# Design review: a nanobody against an Arm DNA-binding domain-containing protein

The target was an Arm DNA-binding domain-containing protein from an unclassified Chryseobacterium.

Target sequence, possibly a single domain: MEINKLNILFVISKSRINKVGLAPLFCRITYQDERKQFAIGLFINPSHWQNTKQKAHPPNEHNKFINSQLSLIKNEINQAFLFLQLQKTDFDTEKIYKQYKGETQNEDKDINGCIQLP

Starting nanobody sequence, numbered sequentially rather than by an antibody scheme: EVQLVESGGGLVQAGGSLRLSCAASGSTVNRNTQRWYRQAPGKQRELVASIFRRSGTNYVDSVKGRFTISRDNAENTLYLQMNSLKPEDTAVYYCWDGGNSGWDDDYWGQGTQVTVSS

All structures and binding outcomes here were predicted, and none was measured.

## Design 1: V29->Y, N30->I, W103->T

The binder was altered by V29->Y and N30->I in CDR1 and W103->T in CDR3, and its predicted grip on the target tightened. V29 had lacked a stable partner, whereas the larger Y29 reached target loop residue T104. I30 only grazed the target's T104 and D108, and T103 gave up the tryptophan's faint contact with target E103. Binder S101 also gained a hydrogen bond to target N106. No single mutation could be credited, and all three entered the working design.

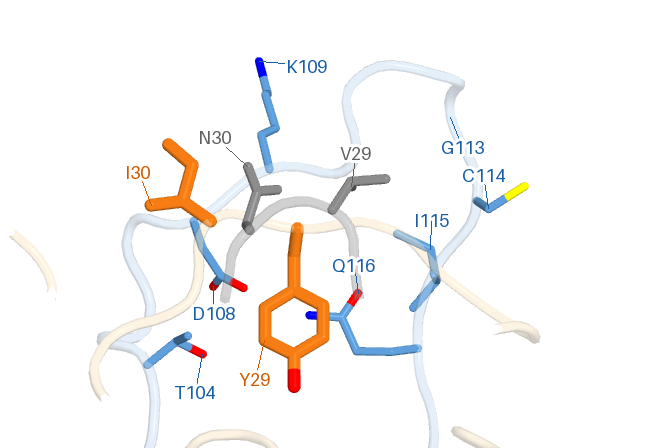
V29->Y and N30->I near target T104, D108 and K109, with old side chains gray, new ones orange and target residues blue. The close-ups each come from a single predicted structure, whose polar contacts are dashed; some don't hold up in repeat predictions, and the text doesn't count them.

## Design 2: D106->F

With D106->F in CDR3, the binder was predicted to hold the target more firmly than the working design did. Neither side chain made steady contact, so the benefit may have been indirect. The pose shifted, bringing binder L47 against target E76 and binder N58 into a hydrogen bond with target N75. Binder N32 left the target's G102 and E103, and binder S101 lost its new bond. F106 was carried forward.

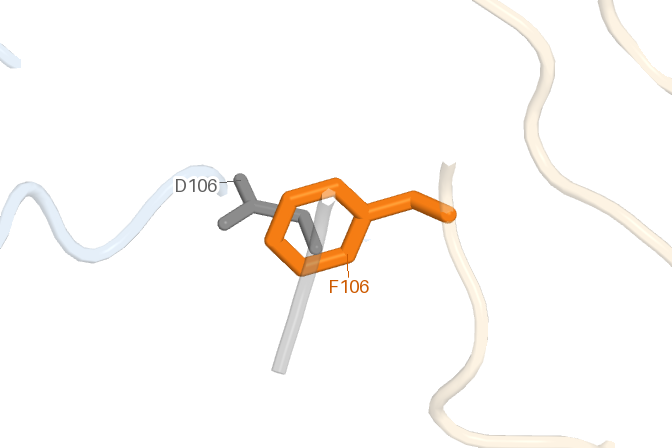
D106->F, with no target residue near enough to be drawn.

## Design 3: F52->I, D105->G

The binder was changed by F52->I in CDR2 and D105->G in CDR3, and a severe impairment of predicted binding followed. In the working design, the F52 ring lay against the target's helical E76 and Q79, and the D105 backbone hydrogen-bonded to target K101. The variant could not be placed reliably. Lost ring packing or a floppier CDR3 could have been responsible, and neither mutation was kept.

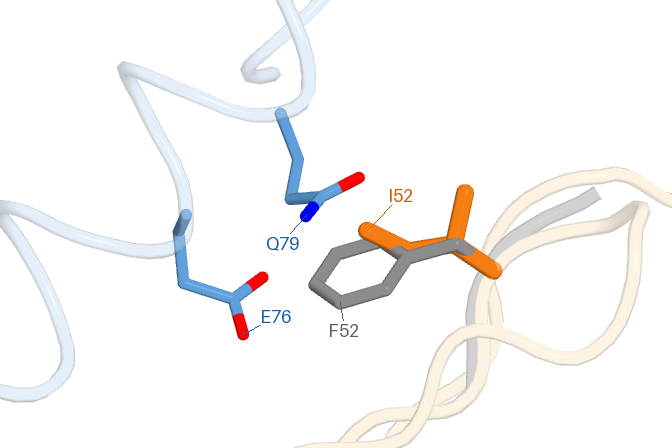
F52->I beside target E76 and Q79, with the variant laid onto the working design's pose.

## Design 4: N32->Y

When N32->Y was made in CDR1, binding was expected to be far poorer. The asparagine's hydrogen bond to target Q99 gave way to tyrosine packing against target T104. As the pose shifted, the backbones of binder G98, N100 and T103 lost their hydrogen bonds to target K101. The bulky ring may have made its contact at the expense of CDR3, and N32 stayed.

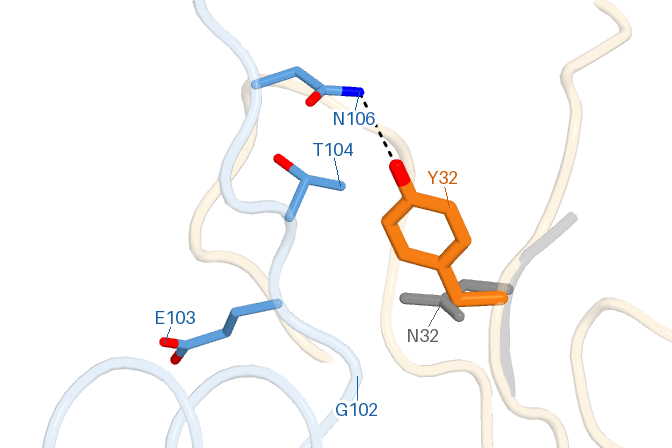
N32->Y near target G102, E103, T104 and N106, with the old binder laid onto the new pose.

## Design 5: N58->D, S101->L

After N58->D in CDR2 and S101->L in CDR3, the modelled binder held on far more loosely than the working design. N58 had hydrogen-bonded to the target's N75, E76 and L72 backbone, and S101 to target Q99. No dependable pose emerged. An aspartate side chain cannot donate hydrogen bonds as an amide does and might repel target E76, but leucine also removed a polar group, so the cause remained open. Both were dropped.

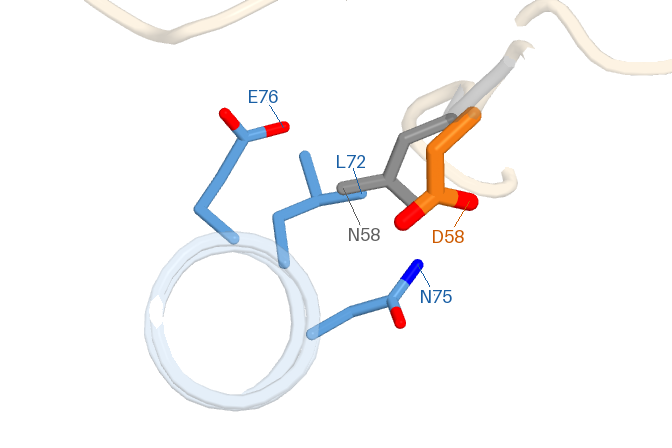
N58->D laid onto the working design's pose, beside target L72, N75 and E76.

## Design 6: F52->L

The binder was altered by F52->L alone, which greatly loosened its predicted grip. Leucine still met target Q79 but no longer covered target E76. In the shifted pose, binder N58 traded its hydrogen bond to the target's L72 backbone for one to target Q79, and binder D105 let go of target K101. Hydrophobicity alone seemed insufficient here, with the flat ring probably helping to seat CDR2. F52 was retained.

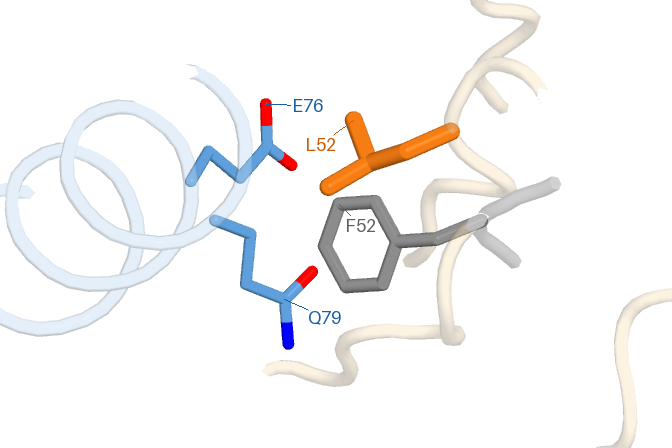
F52->L beside target E76 and Q79.

## Design 7: G98->F

With G98->F in CDR3, the binder was predicted to hold the target far less firmly. The glycine backbone had hydrogen-bonded to target K101, and the variant had no trustworthy pose. Glycine takes little room and permits unusual backbone angles, either of which this loop may have needed. The mutation was discarded.

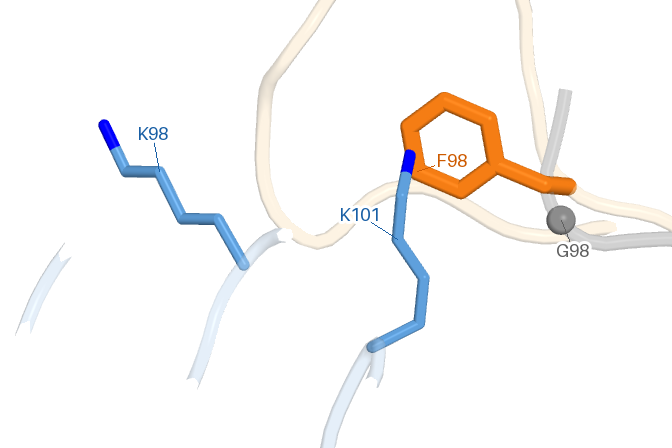
G98->F laid onto the working design's pose, near target K98 and K101.

## Design 8: F52->I, R53->E, G98->A

The binder was changed by F52->I, R53->E and G98->A, and computed binding was heavily impaired. I52 kept target E76 but lost Q79, E53 gave up the arginine's packing against target F83, and A98 rested on target G102 instead of bonding to K101. The binder shifted, gaining other CDR2 contacts with target Q79 and F83 while its framework Q44 stopped packing against target F43. The new contacts apparently did not compensate, and the set was rejected.

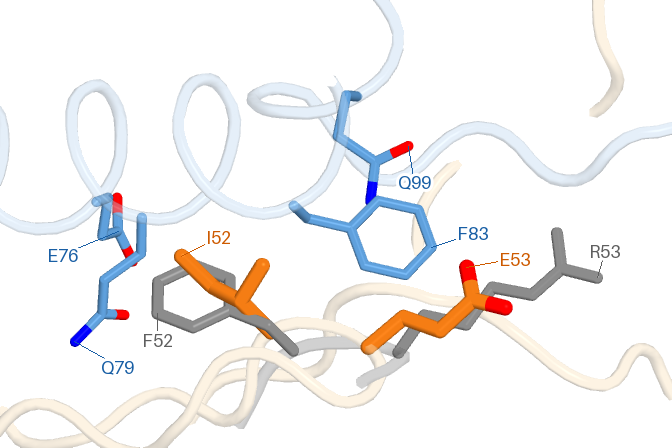
F52->I and R53->E with target E76, Q79, F83 and Q99, the old binder laid onto the new pose.

## Design 9: F52->Y, G98->V

Once F52->Y and G98->V were made, binding was expected to be much poorer. Without a reliable pose, the fate of the old contacts with target E76, Q79 and K101 was unknown. Tyrosine preserved the ring, so design 7 made the lost glycine a natural suspect, although the added hydroxyl was not cleared. The working design stood.

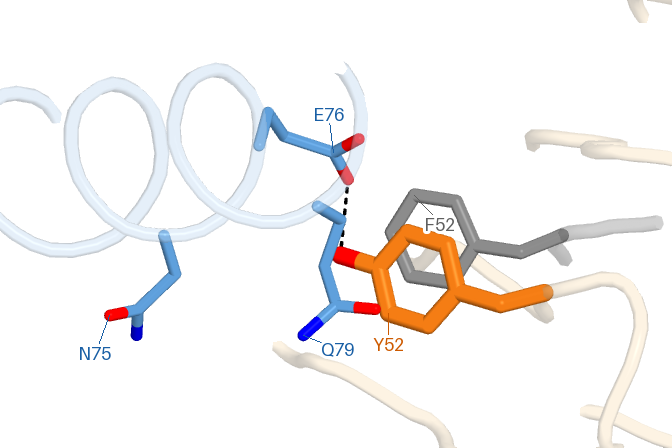
F52->Y beside target N75, E76 and Q79.

## Design 10: N32->T, G98->Y, D104->E

After N32->T, G98->Y and D104->E, the predicted hold was far looser than the working design's. N32 had hydrogen-bonded to target Q99 and G98 to target K101, while D104 in CDR3 had formed a salt bridge with target K98. Glutamate preserved that negative charge, but the variant found no convincing pose and the effects could not be separated. None was kept.

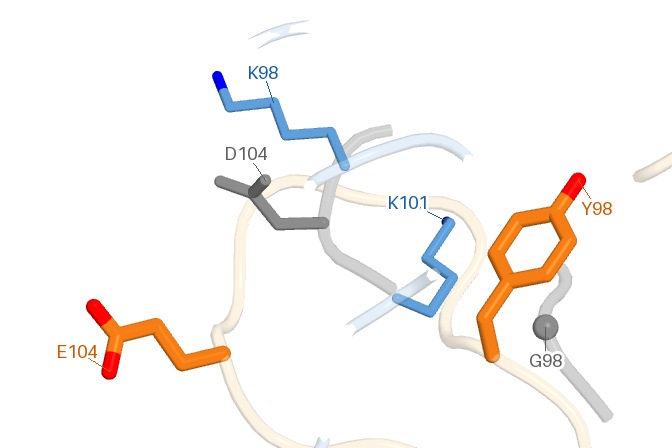
G98->Y and D104->E laid onto the working design's pose, near target K98 and K101.

## Design 11: N32->T

The binder was altered by N32->T alone, and its computed grip loosened sharply. The hydrogen bond to target Q99 disappeared, and threonine found no lasting partner. Together with design 4, this suggested that the asparagine amide had a reach and bonding geometry that neither a short branched residue nor a large ring could supply. N32 again stayed.

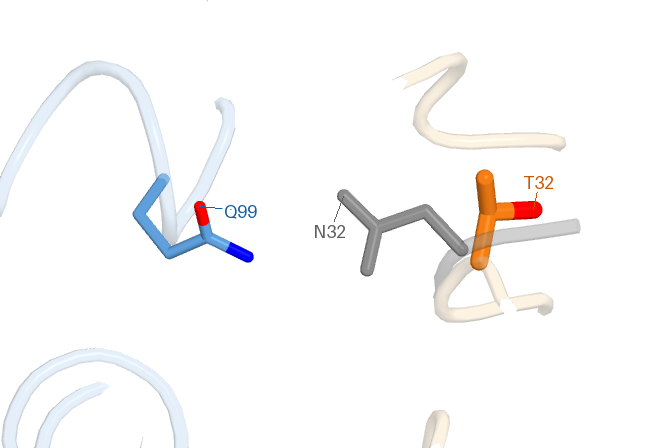
N32->T beside target Q99.

## Design 12: F52->Y, R53->K, D105->Y

With F52->Y, R53->K and D105->Y, the modelled binder held the target much less firmly. Y52 kept the ring's packing and added a hydrogen bond to target E76, and K53 still lay against target F83. However, Y105 only brushed target K101, to which the D105 backbone had bonded, and binder N58 lost its bond to the target's L72 backbone. Those losses may have outweighed the gain, and all three mutations were set aside.

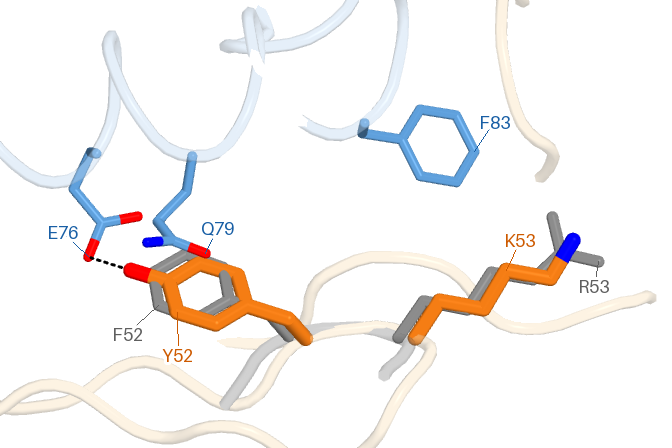
F52->Y and R53->K beside target E76, Q79 and F83.

## Design 13: S50->I, D104->R

The binder was changed by S50->I in CDR2 and D104->R in CDR3, and a large impairment was predicted. S50 had hydrogen-bonded to target E76, and D104 had paired with target K98. Isoleucine may have crowded the glutamate, or arginine may have repelled the lysine, but no credible pose was available to decide. Neither was adopted.

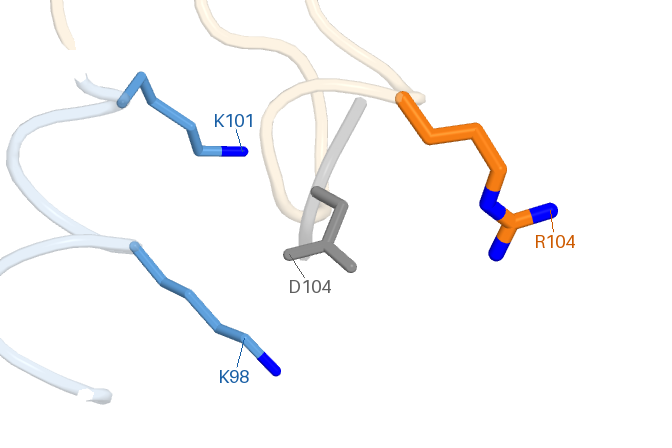
D104->R laid onto the working design's pose, near target K98 and K101.

## Design 14: F52->V

When F52->V was made, binding was expected to be far poorer. The variant could not be positioned with confidence. Small, branched valine presumably could not span target E76 and Q79 as the ring had, in keeping with the leucine result. Phenylalanine remained.

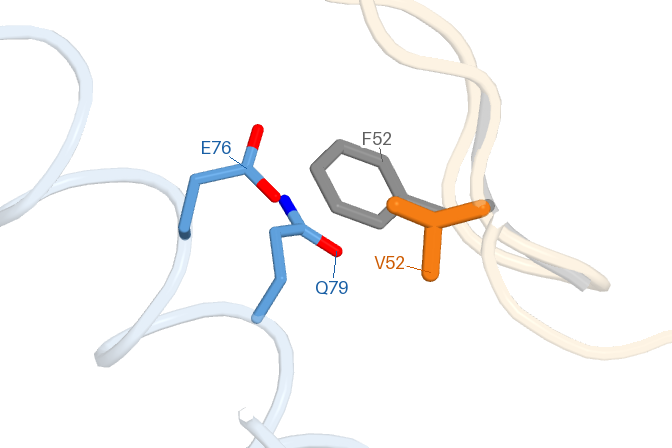
F52->V laid onto the working design's pose, beside target E76 and Q79.

## Design 15: R53->M

After R53->M in CDR2, the binder was predicted to hold on more tightly than the working design. Both side chains lay against the target's helical F83, so the contacts alone did not explain the gain. Methionine plausibly offered that ring a flexible nonpolar partner without bringing a charge along. M53 joined the working design.

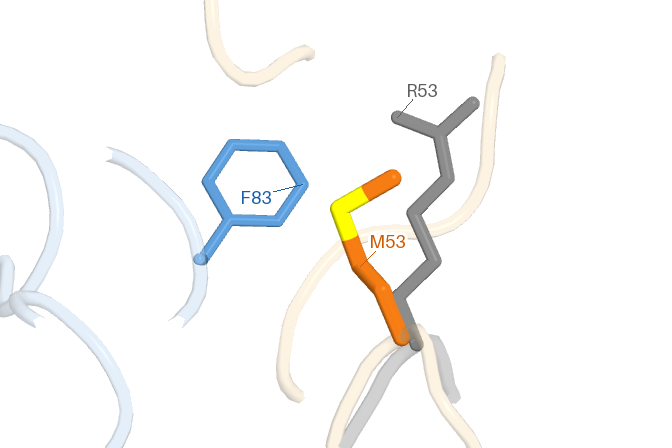
R53->M beside target F83.

## Design 16: S50->G, R54->K, Y59->G

The binder was altered by S50->G, R54->K and Y59->G in CDR2, and its predicted grip stayed about as it was. The S50 hydrogen bond to target E76 vanished, as did the glancing contacts of R54 with target L86 and Y59 with target L72. Because the pose was different, this did not show that they were dispensable in the earlier arrangement. The working design was unchanged.

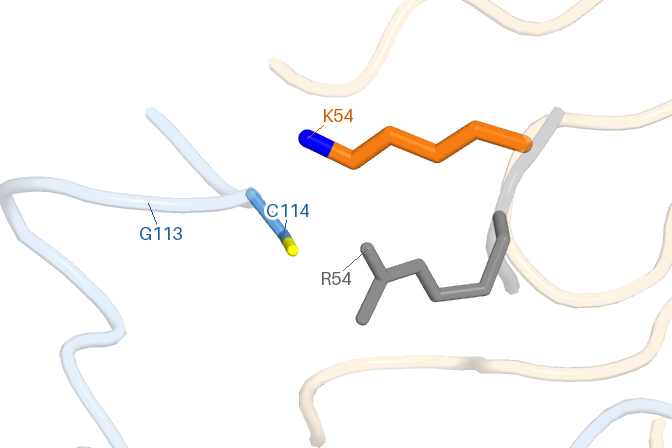
R54->K near target G113 and C114, with the old binder laid onto the new pose.

## Design 17: G99->D

With G99->D in CDR3, the binder was computed to hold the target far less firmly. Glycine had only skimmed target K101, and aspartate formed no salt bridge with it. The neighboring binder G98 and N100 lost their backbone bonds to that lysine, and framework V60 came off target L72. A side chain here probably disturbed the loop's shape, and G99 was retained.

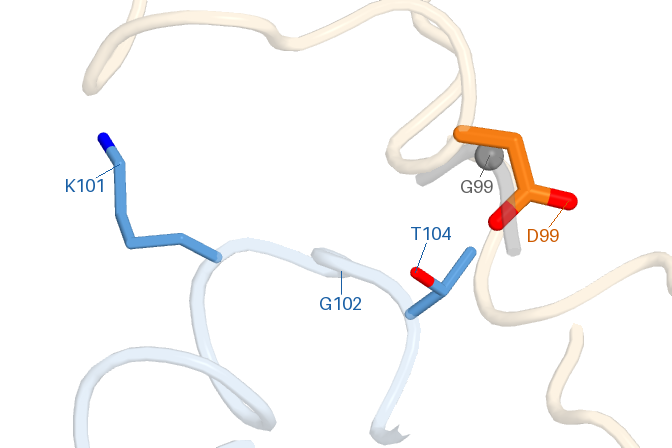
G99->D near target K101, G102 and T104.

## Design 18: N58->L, W96->Q

The binder was changed by N58->L in CDR2 and W96->Q in CDR3, and predicted binding was enhanced. L58 replaced the asparagine's hydrogen bonds with packing against target N75 and E76, while Q96 gave up the tryptophan's contact with target K101. In the shifted pose, binder R54 settled on target F83, and binder N32 moved from target Q99 to G102 and the E103 backbone. Binder L47 left target E76, and binder N100 lost its bond to target K101.

Leucine may have suited the carbon portions of its polar neighbors, but neither mutation was tested alone. Both entered the working design.

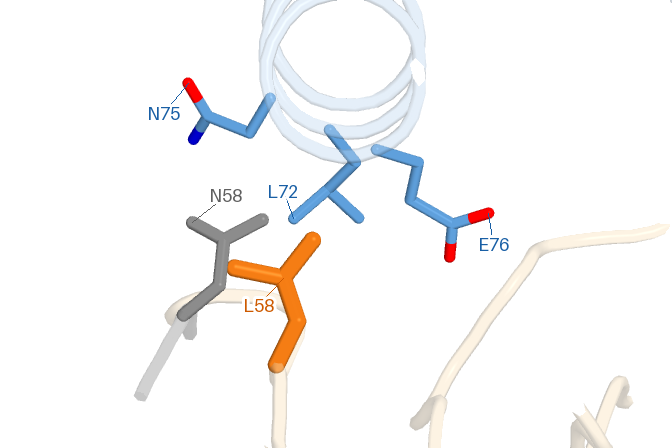
N58->L beside target L72, N75 and E76.

## Design 19: Y59->F

Once Y59->F was made in CDR2, binding was expected to be comparable to the working design's. Either ring only grazed target L72, suggesting that the hydroxyl mattered little. Binder N32 regained its bond to target Q99, and binder R35 added packing against target E76, without a clear net benefit. Y59 stayed.

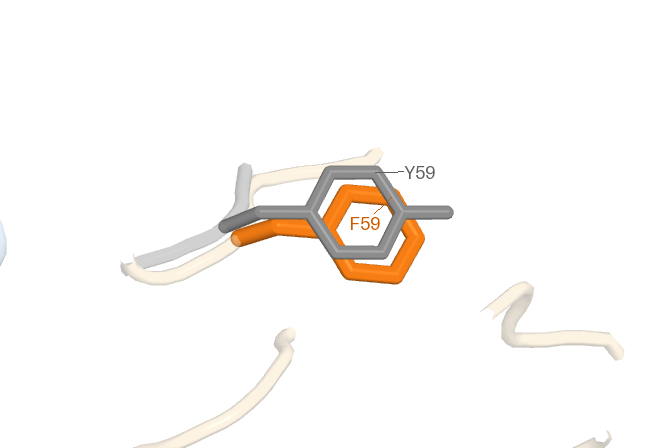
Y59->F, with no target residue close enough to appear.

## The best design and what the target wanted

Design 18 was the best overall and was predicted to bind far better than the starting nanobody. It carried V29->Y, N30->I, R53->M, N58->L, W96->Q, W103->T and D106->F.

Final sequence: EVQLVESGGGLVQAGGSLRLSCAASGSTYIRNTQRWYRQAPGKQRELVASIFMRSGTLYVDSVKGRFTISRDNAENTLYLQMNSLKPEDTAVYYCQDGGNSGTDDFYWGQGTQVTVSS

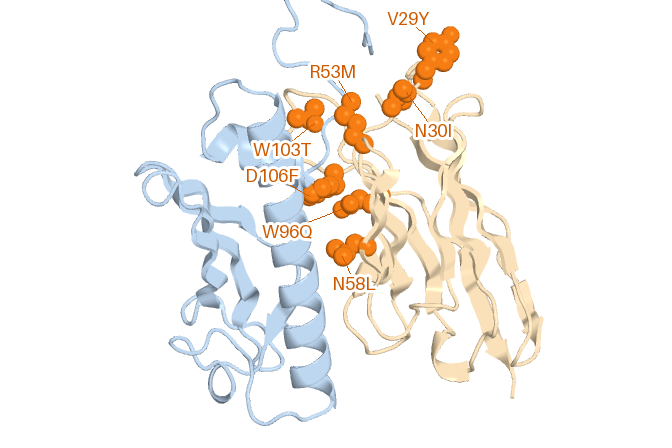
The final complex, with the target pale blue, the binder pale orange and side chains changed from the start shown as orange spheres.

Against the target's helical N75, E76, Q79 and F83, the predictions favored nonpolar packing from CDR2: phenylalanine at 52, methionine at 53 and, at least alongside Q96, leucine at 58. Target E76 also had polar partners, a salt bridge from binder R35 and a hydrogen bond from binder S50.

Around target K101 and the loop after it, they favored asparagine at binder position 32 and a CDR3 that bonded through its backbone, with glycines at 98 and 99. Binder G98, T103 and D105 hydrogen-bonded to that lysine, and F106 ended up lying against it.

The framework completed the modelled interface. Binder K43 paired with target E61, binder Q44 and E46 covered the patch formed by target F43 and F65, and binder L47 and V60 met target L72. These binder residues, like R35, were never varied.

The predictions argued most clearly against smaller aliphatic residues at binder position 52, tyrosine or threonine at 32, and added side chains at 98 or 99. Replacements of binder D104 or D105 were disfavored too, though only ever in combination with other mutations.